# Side-chain replacements in a minibinder against a bacterial DUF4258 protein

The target is a bacterial DUF4258 domain-containing protein.

Target sequence: MINHILSLIDNNEYYITQHAHIEMYEELYTIEDVILGIKNGEIIEQYPEHKRGPCCLISGKTNKNRPIHIVTTTTQEKLIIITVYEPTKPKWISPTKRG

Starting binder, 87 residues: MSKYRKISKKEFEERAKKYIREEAKELAKIPNPKTEEELIKRLLSILEKTLKKIEEFYITDEGDLLARLKGSEEIYPLEYIDFIIIQ

This is the structural model for those sequences.
Amino acid sequence: MINHILSLIDNNEYYITQHAHIEMYEELYTIEDVILGIKNGEIIEQYPEHKRGPCCLISGKTNKNRPIHIVTTTTQEKLIIITVYEPTKPKWISPTKRG
Amino acid sequence: MSKYRKISKKEFEERAKKYIREEAKELAKIPNPKTEEELIKRLLSILEKTLKKIEEFYITDEGDLLARLKGSEEIYPLEYIDFIIIQ
Repeated sequence: MINHILSLIDNNEYYITQHAHIEMYEELYTIEDVILGIKNGEIIEQYPEHKRGPCCLISGKTNKNRPIHIVTTTTQEKLIIITVYEPTKPKWISPTKRG
Repeated sequence: MSKYRKISKKEFEERAKKYIREEAKELAKIPNPKTEEELIKRLLSILEKTLKKIEEFYITDEGDLLARLKGSEEIYPLEYIDFIIIQ
């Protein structure tokens, strides 16, 4: 799963939803932050029954060591990046652990 | 693709708003920083901008919404047009 995601990222085979793009703007993440977060991140949750197809939550970090969460589809020929946000308390007591 | 027929902008918009409320519920089931109500508001704003780009409006026999953008020959599902930024 992660190797497929990384391959698509390396080949620029992804889309970003308008919702995710607006979240990036509001939370001051660049596309470089998202790409780096995927490349250095780990899959911490999976949602196999999502109506738009299976997706997963990746927890990674930006080059400034800022935590980043990315939700993306997993099985399509291109990634669809569904949402992007910074994990914060109280929902996330750490970047990999829910409150 | 299922058989489809042309509909008015008004009918398309009414059905798209129902679709958006369901999409917001689905989006709220995965991690994100917004409440369902905030997601509805955001997705409705996106729909408003997207409607300005649509030349023709359609519905399939199964009730799925399709659109043809201004300046294009292609007909696409609403989901593809409204919610995905092509980079």

All structures and outcomes here come from computation, not from experiment.

## Trial 1

Adding E26D, L39I, R42Q and I86T to the binder is predicted to make binding far weaker, so the starting design stays. Arg42, in the binder's second helix, forms salt bridges with the target's Glu23 and Glu26. Neutral Gln42 keeps the hydrogen bond to target His19 but loses both bridges. This is a plausible cost, though the other replacements may contribute.

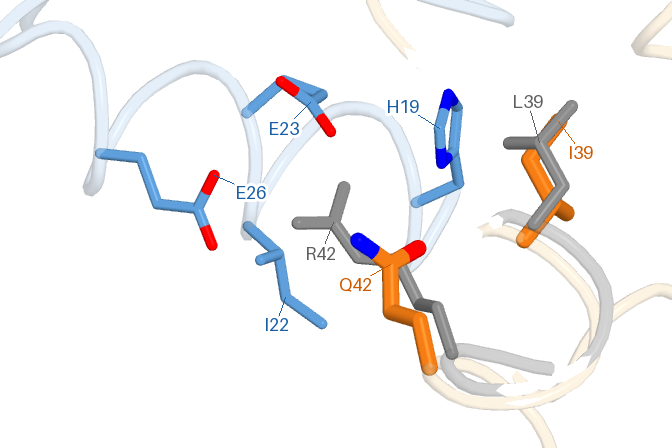
R42Q and L39I near target His19, Ile22, Glu23 and Glu26, with old side chains gray, new ones orange and target residues blue. In every panel, a dashed line is a polar contact in that particular model; the discussion ignores those that don't recur across predictions.

## Trial 2

Predicted binding strength for the I30F, P33K, I84M, I85T variant is lower than for the best design so far. The binder's Phe30 reaches additional target residues, Val71 and Thr83, but neighboring Pro31 loses its packing against target Tyr47, Leu57 and Val71, perhaps crowded out by the ring. In the binder's last strand, the backbone hydrogen bond to target Ile16 moves from position 85 to 84, suggesting a shifted pairing.

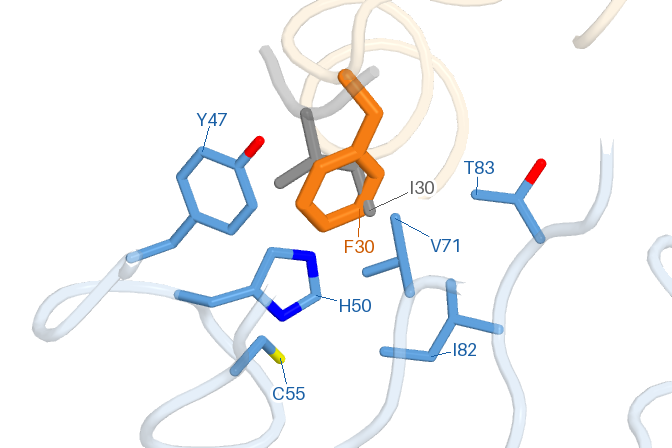
I30F beside target Tyr47, His50, Val71, Ile82 and Thr83.

## Trial 3

E26P, I46V, F83Y and Q87M versus the best design so far: much weaker predicted binding. The variant cannot be placed reliably on the target, so no contacts explain the result. Proline lacks the backbone NH that helices rely on and may disturb the binder's first helix at position 26.

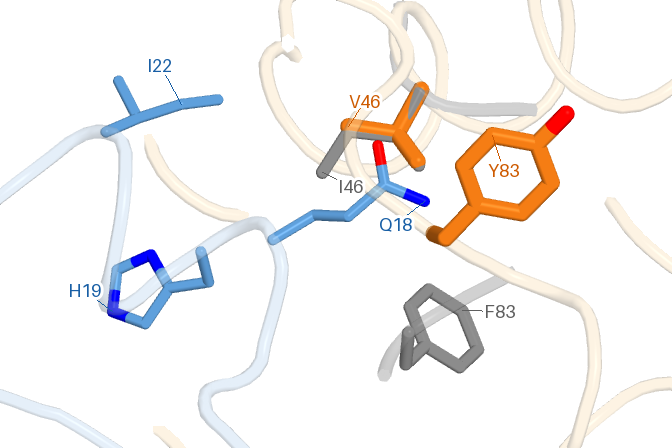
F83Y and I46V near target Gln18, His19 and Ile22, with the variant overlaid on the earlier pose.

## Trial 4

Against the target, the E26L, R42K, I85L, I86V variant is predicted to perform far worse than the best design so far. Its position is again uncertain. Lysine keeps the charge of the binder's Arg42 but lacks the broad guanidinium group, which may be needed to engage target His19, Glu23 and Glu26 together.

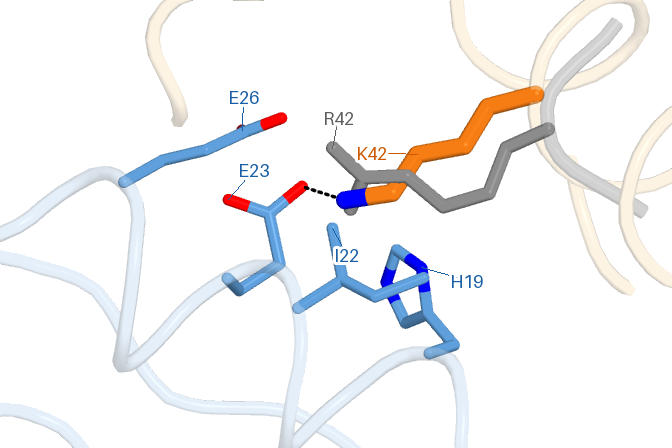
R42K beside target His19, Ile22, Glu23 and Glu26.

## Trial 5

When P33I, L39F and I46F are introduced, the complex is expected to be much weaker. No dependable binding arrangement emerges. All three side chains grow, so crowding is possible, for instance where the binder's Ile46 rests against target Gln18 and Ile22.

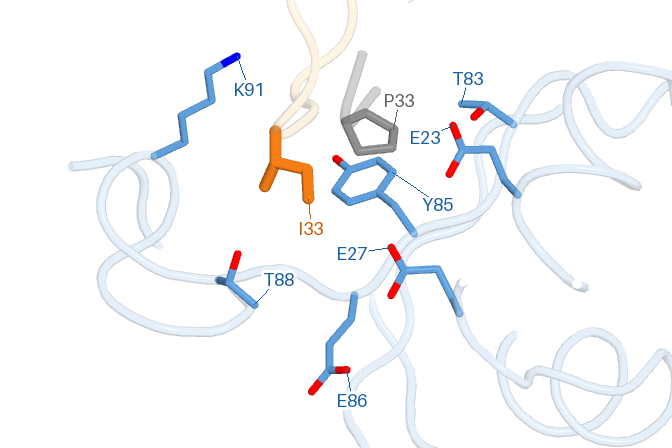
P33I near target Glu23, Glu27 and Tyr85.

## Trial 6

The P31D, P33V, L39M, E79S variant shows a loss in computed affinity. Asp31, in the binder's first helix, trades proline's hydrophobic packing for hydrogen bonds to target His19 and Thr83, but puts a negative charge near target Glu23. The binder's Lys34 also loses its salt bridge to that glutamate, and Val33 only grazes the surface. These costs may outweigh the new bonds.

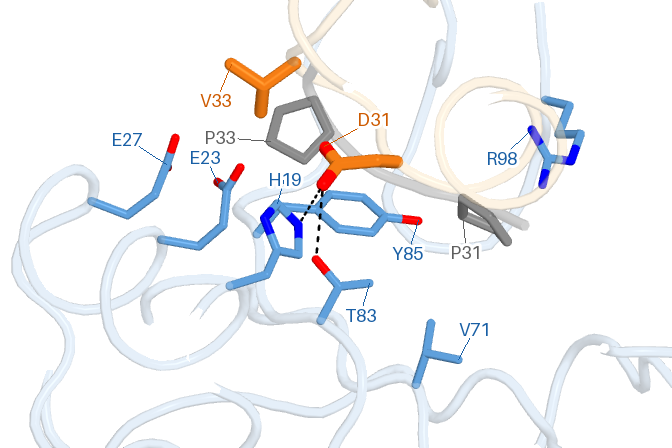
P31D and P33V near target His19, Glu23, Thr83 and Tyr85.

## Trial 7

Adding E23K, E26R, I30L and F83M should leave predicted binding about the same, and the starting design is retained. The binder's Leu30 preserves isoleucine's packing on target Tyr47, His50 and Ile82 and adds Cys55, so this patch seems to accept either aliphatic shape. The binder's Arg26 sits near the like-charged target Lys51 without an evident net penalty.

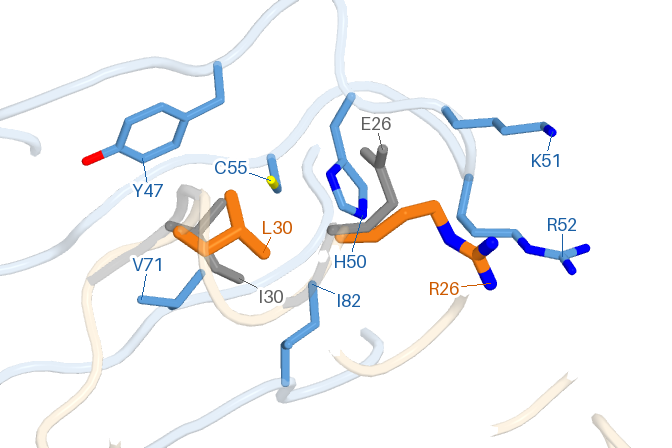
I30L and E26R beside target Tyr47, His50, Lys51, Cys55 and Ile82.

## Trial 8

Modelled binding strength for the L27F, E79Q, I85R variant is lower than for the best design so far. The binder's Phe27 gains packing on target His19 and Ile82. However, Arg85 gives up isoleucine's packing and backbone pairing along the target's Ile16 strand and lies near the positive target Lys78, which may outweigh that gain.

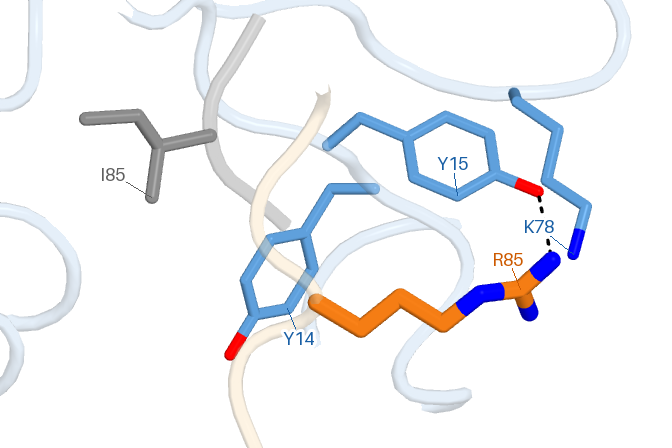
I85R near target Tyr14, Tyr15 and Lys78, with the old binder overlaid on the new pose.

## Trial 9

I30V, K34R, R42K and E79Q versus the best design so far: far weaker predicted binding. The model finds no trustworthy placement. Both of the binder's partners for target Glu23 and Glu26 remain positive, so keeping charge alone does not guarantee the interface. Trial 4 also contains R42K, but neither trial isolates it.

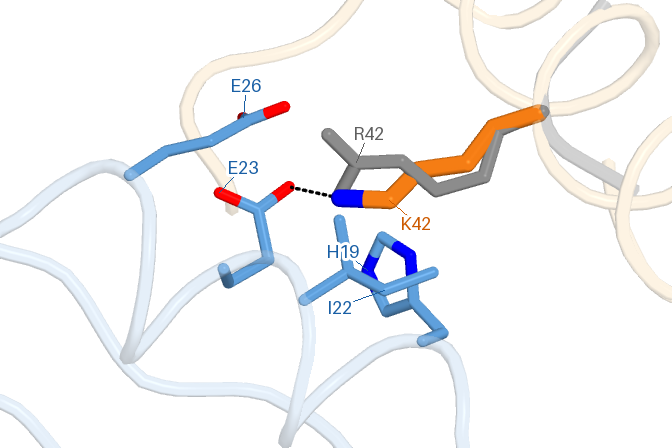
R42K facing target His19, Ile22, Glu23 and Glu26.

## Trial 10

The K34L, L39S, E79S variant is expected to perform worse than the best design so far. Leu34, in a binder loop, packs on target His19 but cannot replace lysine's salt bridges to target Glu23 and Glu26. The binder's unchanged Arg42 also loses its bonds to His19 and Glu23, suggesting that these basic residues work as one network.

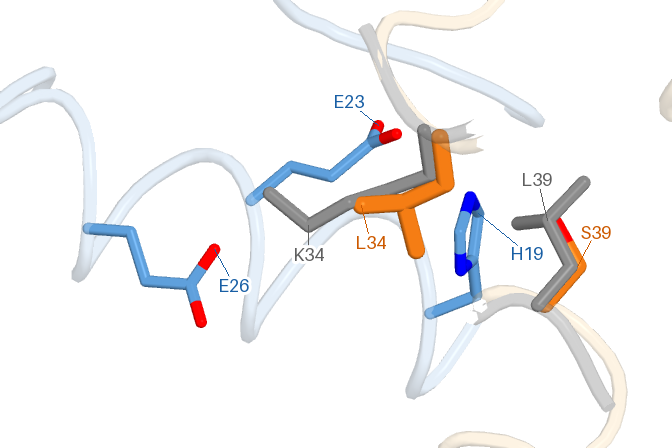
K34L and L39S near target His19, Glu23 and Glu26.

## Trial 11

When P31E, P33E and E79N are introduced, the modelled complex is about as tight as before, and the replacements are not kept. Like aspartate in trial 6, the binder's Glu31 hydrogen-bonds to target His19 and Thr83 while sitting near the negative target Glu23. Here it also packs on Thr83, and Lys34 keeps its salt bridges. Gains and costs may roughly cancel.

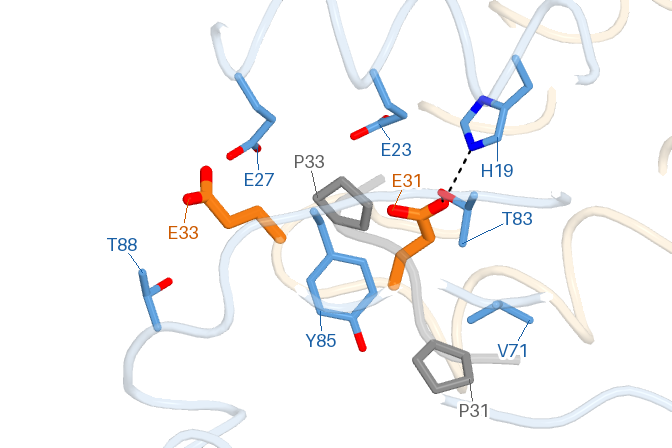
P31E and P33E near target His19, Glu23, Thr83 and Tyr85.

## Trial 12

The K34L, R42Q, I85A variant shows a drop in predicted affinity. The binder's positions 34 and 42 both lose their salt bridges to target Glu23 and Glu26, while Ala85 loses the pairing with target Ile16. Either could matter. The drop is smaller than in trial 1, although more salt bridges disappear, and the contacts do not explain why.

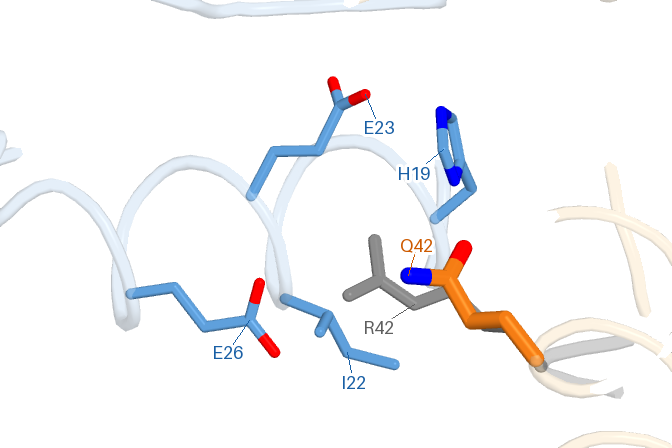
R42Q beside target His19, Ile22, Glu23 and Glu26.

## Trial 13

Adding I46Q, F83H and I84H should make binding much weaker, according to the prediction. Three hydrophobic binder residues become polar, including those that pack on target Tyr15, Gln18 and Ile22. This could harm the interface or the binder's own fold, but the variant's placement is too uncertain to tell.

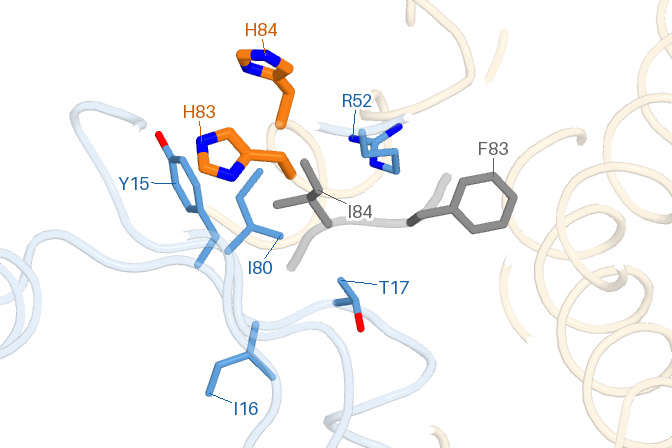
F83H and I84H near target Tyr15, Ile16 and Thr17, with the variant overlaid on the earlier pose.

## Trial 14

Predicted binding strength for the K29D, P31Q, P33N, E79F variant is higher than for the best design so far, and all four replacements are carried forward.

The binder's Gln31 hydrogen-bonds to target His19 and Thr83, as aspartate and glutamate do in earlier trials. Its neutral amide can also donate a hydrogen bond, so target Glu23 becomes a partner instead of a neighboring like charge. Asn33 similarly bonds to target Glu23 and Glu27.

Asp29 forms a salt bridge with target Arg98, where lysine has no steady contact. Phe79, in the binder's third helix, packs on target Lys51 and Arg52, whose long side chains suit an aromatic ring. Any of these may contribute.

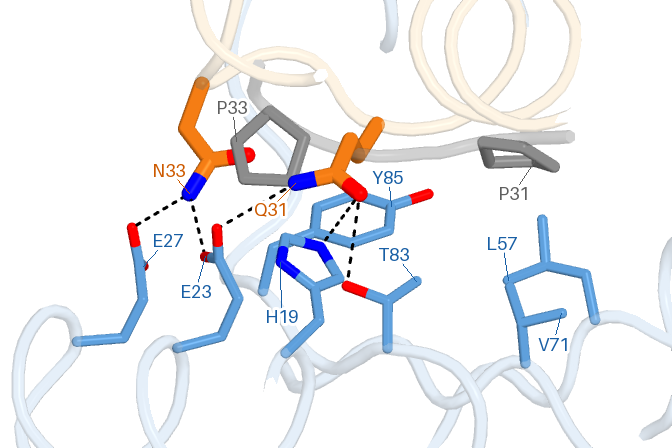
P31Q and P33N beside target His19, Glu23, Glu27, Thr83 and Tyr85.

## Trial 15

M1G, E26F and N32G versus the best design so far: stronger predicted binding, so all three are kept. The binder's Phe26 exchanges a hydrogen bond to target His50 for packing across Tyr47, His50, Cys55 and Val71, a largely nonpolar patch suited to a ring.

Gly32 gives up asparagine's contacts with target Tyr85, Thr88, Trp92 and their neighbors. Its flexibility may help the binder's loop settle, or its losses may simply be outweighed. Position 1 has no lasting target contact before or after.

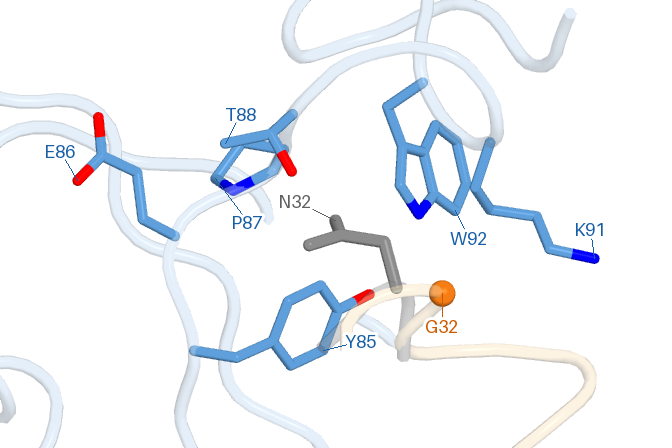
N32G near target Tyr85, Thr88, Lys91 and Trp92.

## Trial 16

The D29I, L39Y, I46L, I85F variant is predicted to perform worse than the best design so far and is set aside. The binder's Tyr39 and Leu46 add packing on target His19 and Ile22, respectively. However, Ile29 loses a backbone hydrogen bond to target Arg98, and the binder's Ile30 and Gln31 lose contacts too. Loosening at the end of the first helix may cost more than the new packing returns.

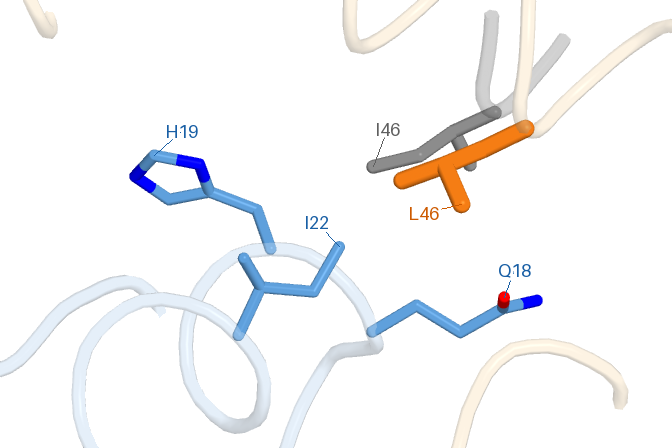
I46L beside target Gln18, His19 and Ile22.

## Trial 17

When F83E, I85L and I86G are introduced, the computed complex is about as tight as the best design so far, which stays in place. The binder's Glu83 gains a salt bridge with target Arg52, and Gly86 a backbone hydrogen bond to target His21. Meanwhile, Ile84 loses its backbone pairing with target Ile16, perhaps offsetting those gains.

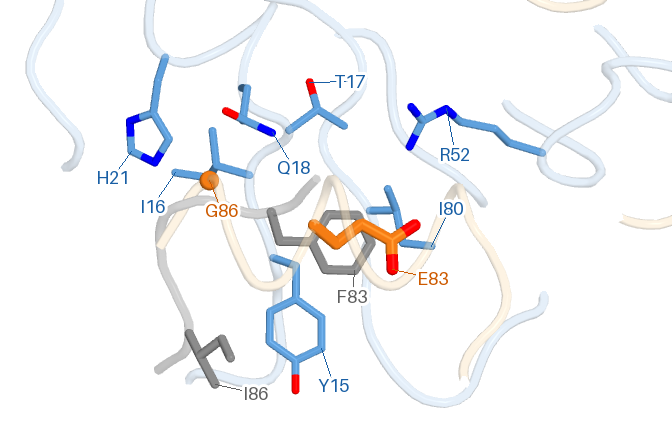
F83E and I86G near target Tyr15, Ile16, His21 and Arg52.

## What the predictions favor

The best design overall comes from trial 15 and carries M1G, E26F, K29D, P31Q, N32G, P33N and E79F. It is predicted to bind far better than the start, with a confidently modelled interface.

Final sequence: GSKYRKISKKEFEERAKKYIREEAKFLADIQGNKTEEELIKRLLSILEKTLKKIEEFYITDEGDLLARLKGSEEIYPLFYIDFIIIQ

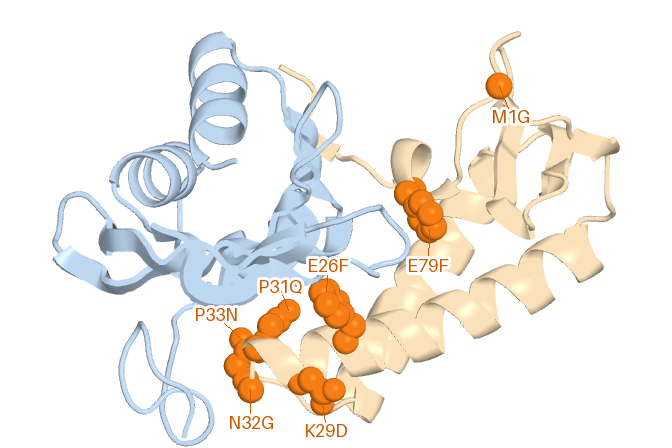
The final complex, with the target pale blue, the binder pale orange and side chains that differ from the start as orange spheres.

Because replacements come in groups, each preference is an inference. The predictions favor hydrophobic cover around target Tyr47, supplied by an aromatic ring at binder position 26 and an aliphatic side chain at 30. Around target His19, Glu23, Glu26 and Glu27, they favor neutral amides at binder positions 31 and 33, backed by the positive Lys34 and Arg42.

Elsewhere, the favored binder places Ile46 against target Gln18 and His19, sets Phe79 on target Arg52, and pairs the backbones of Asp82 and Ile84 with target Gln18 and Ile16.

The predictions argue against replacing binder Lys34, Arg42 or Ile46, even conservatively, since every variant that does so fares worse. Acidic side chains at binder position 31, beside target Glu23, bring no net gain, and added packing seems of little help when neighboring contacts are lost.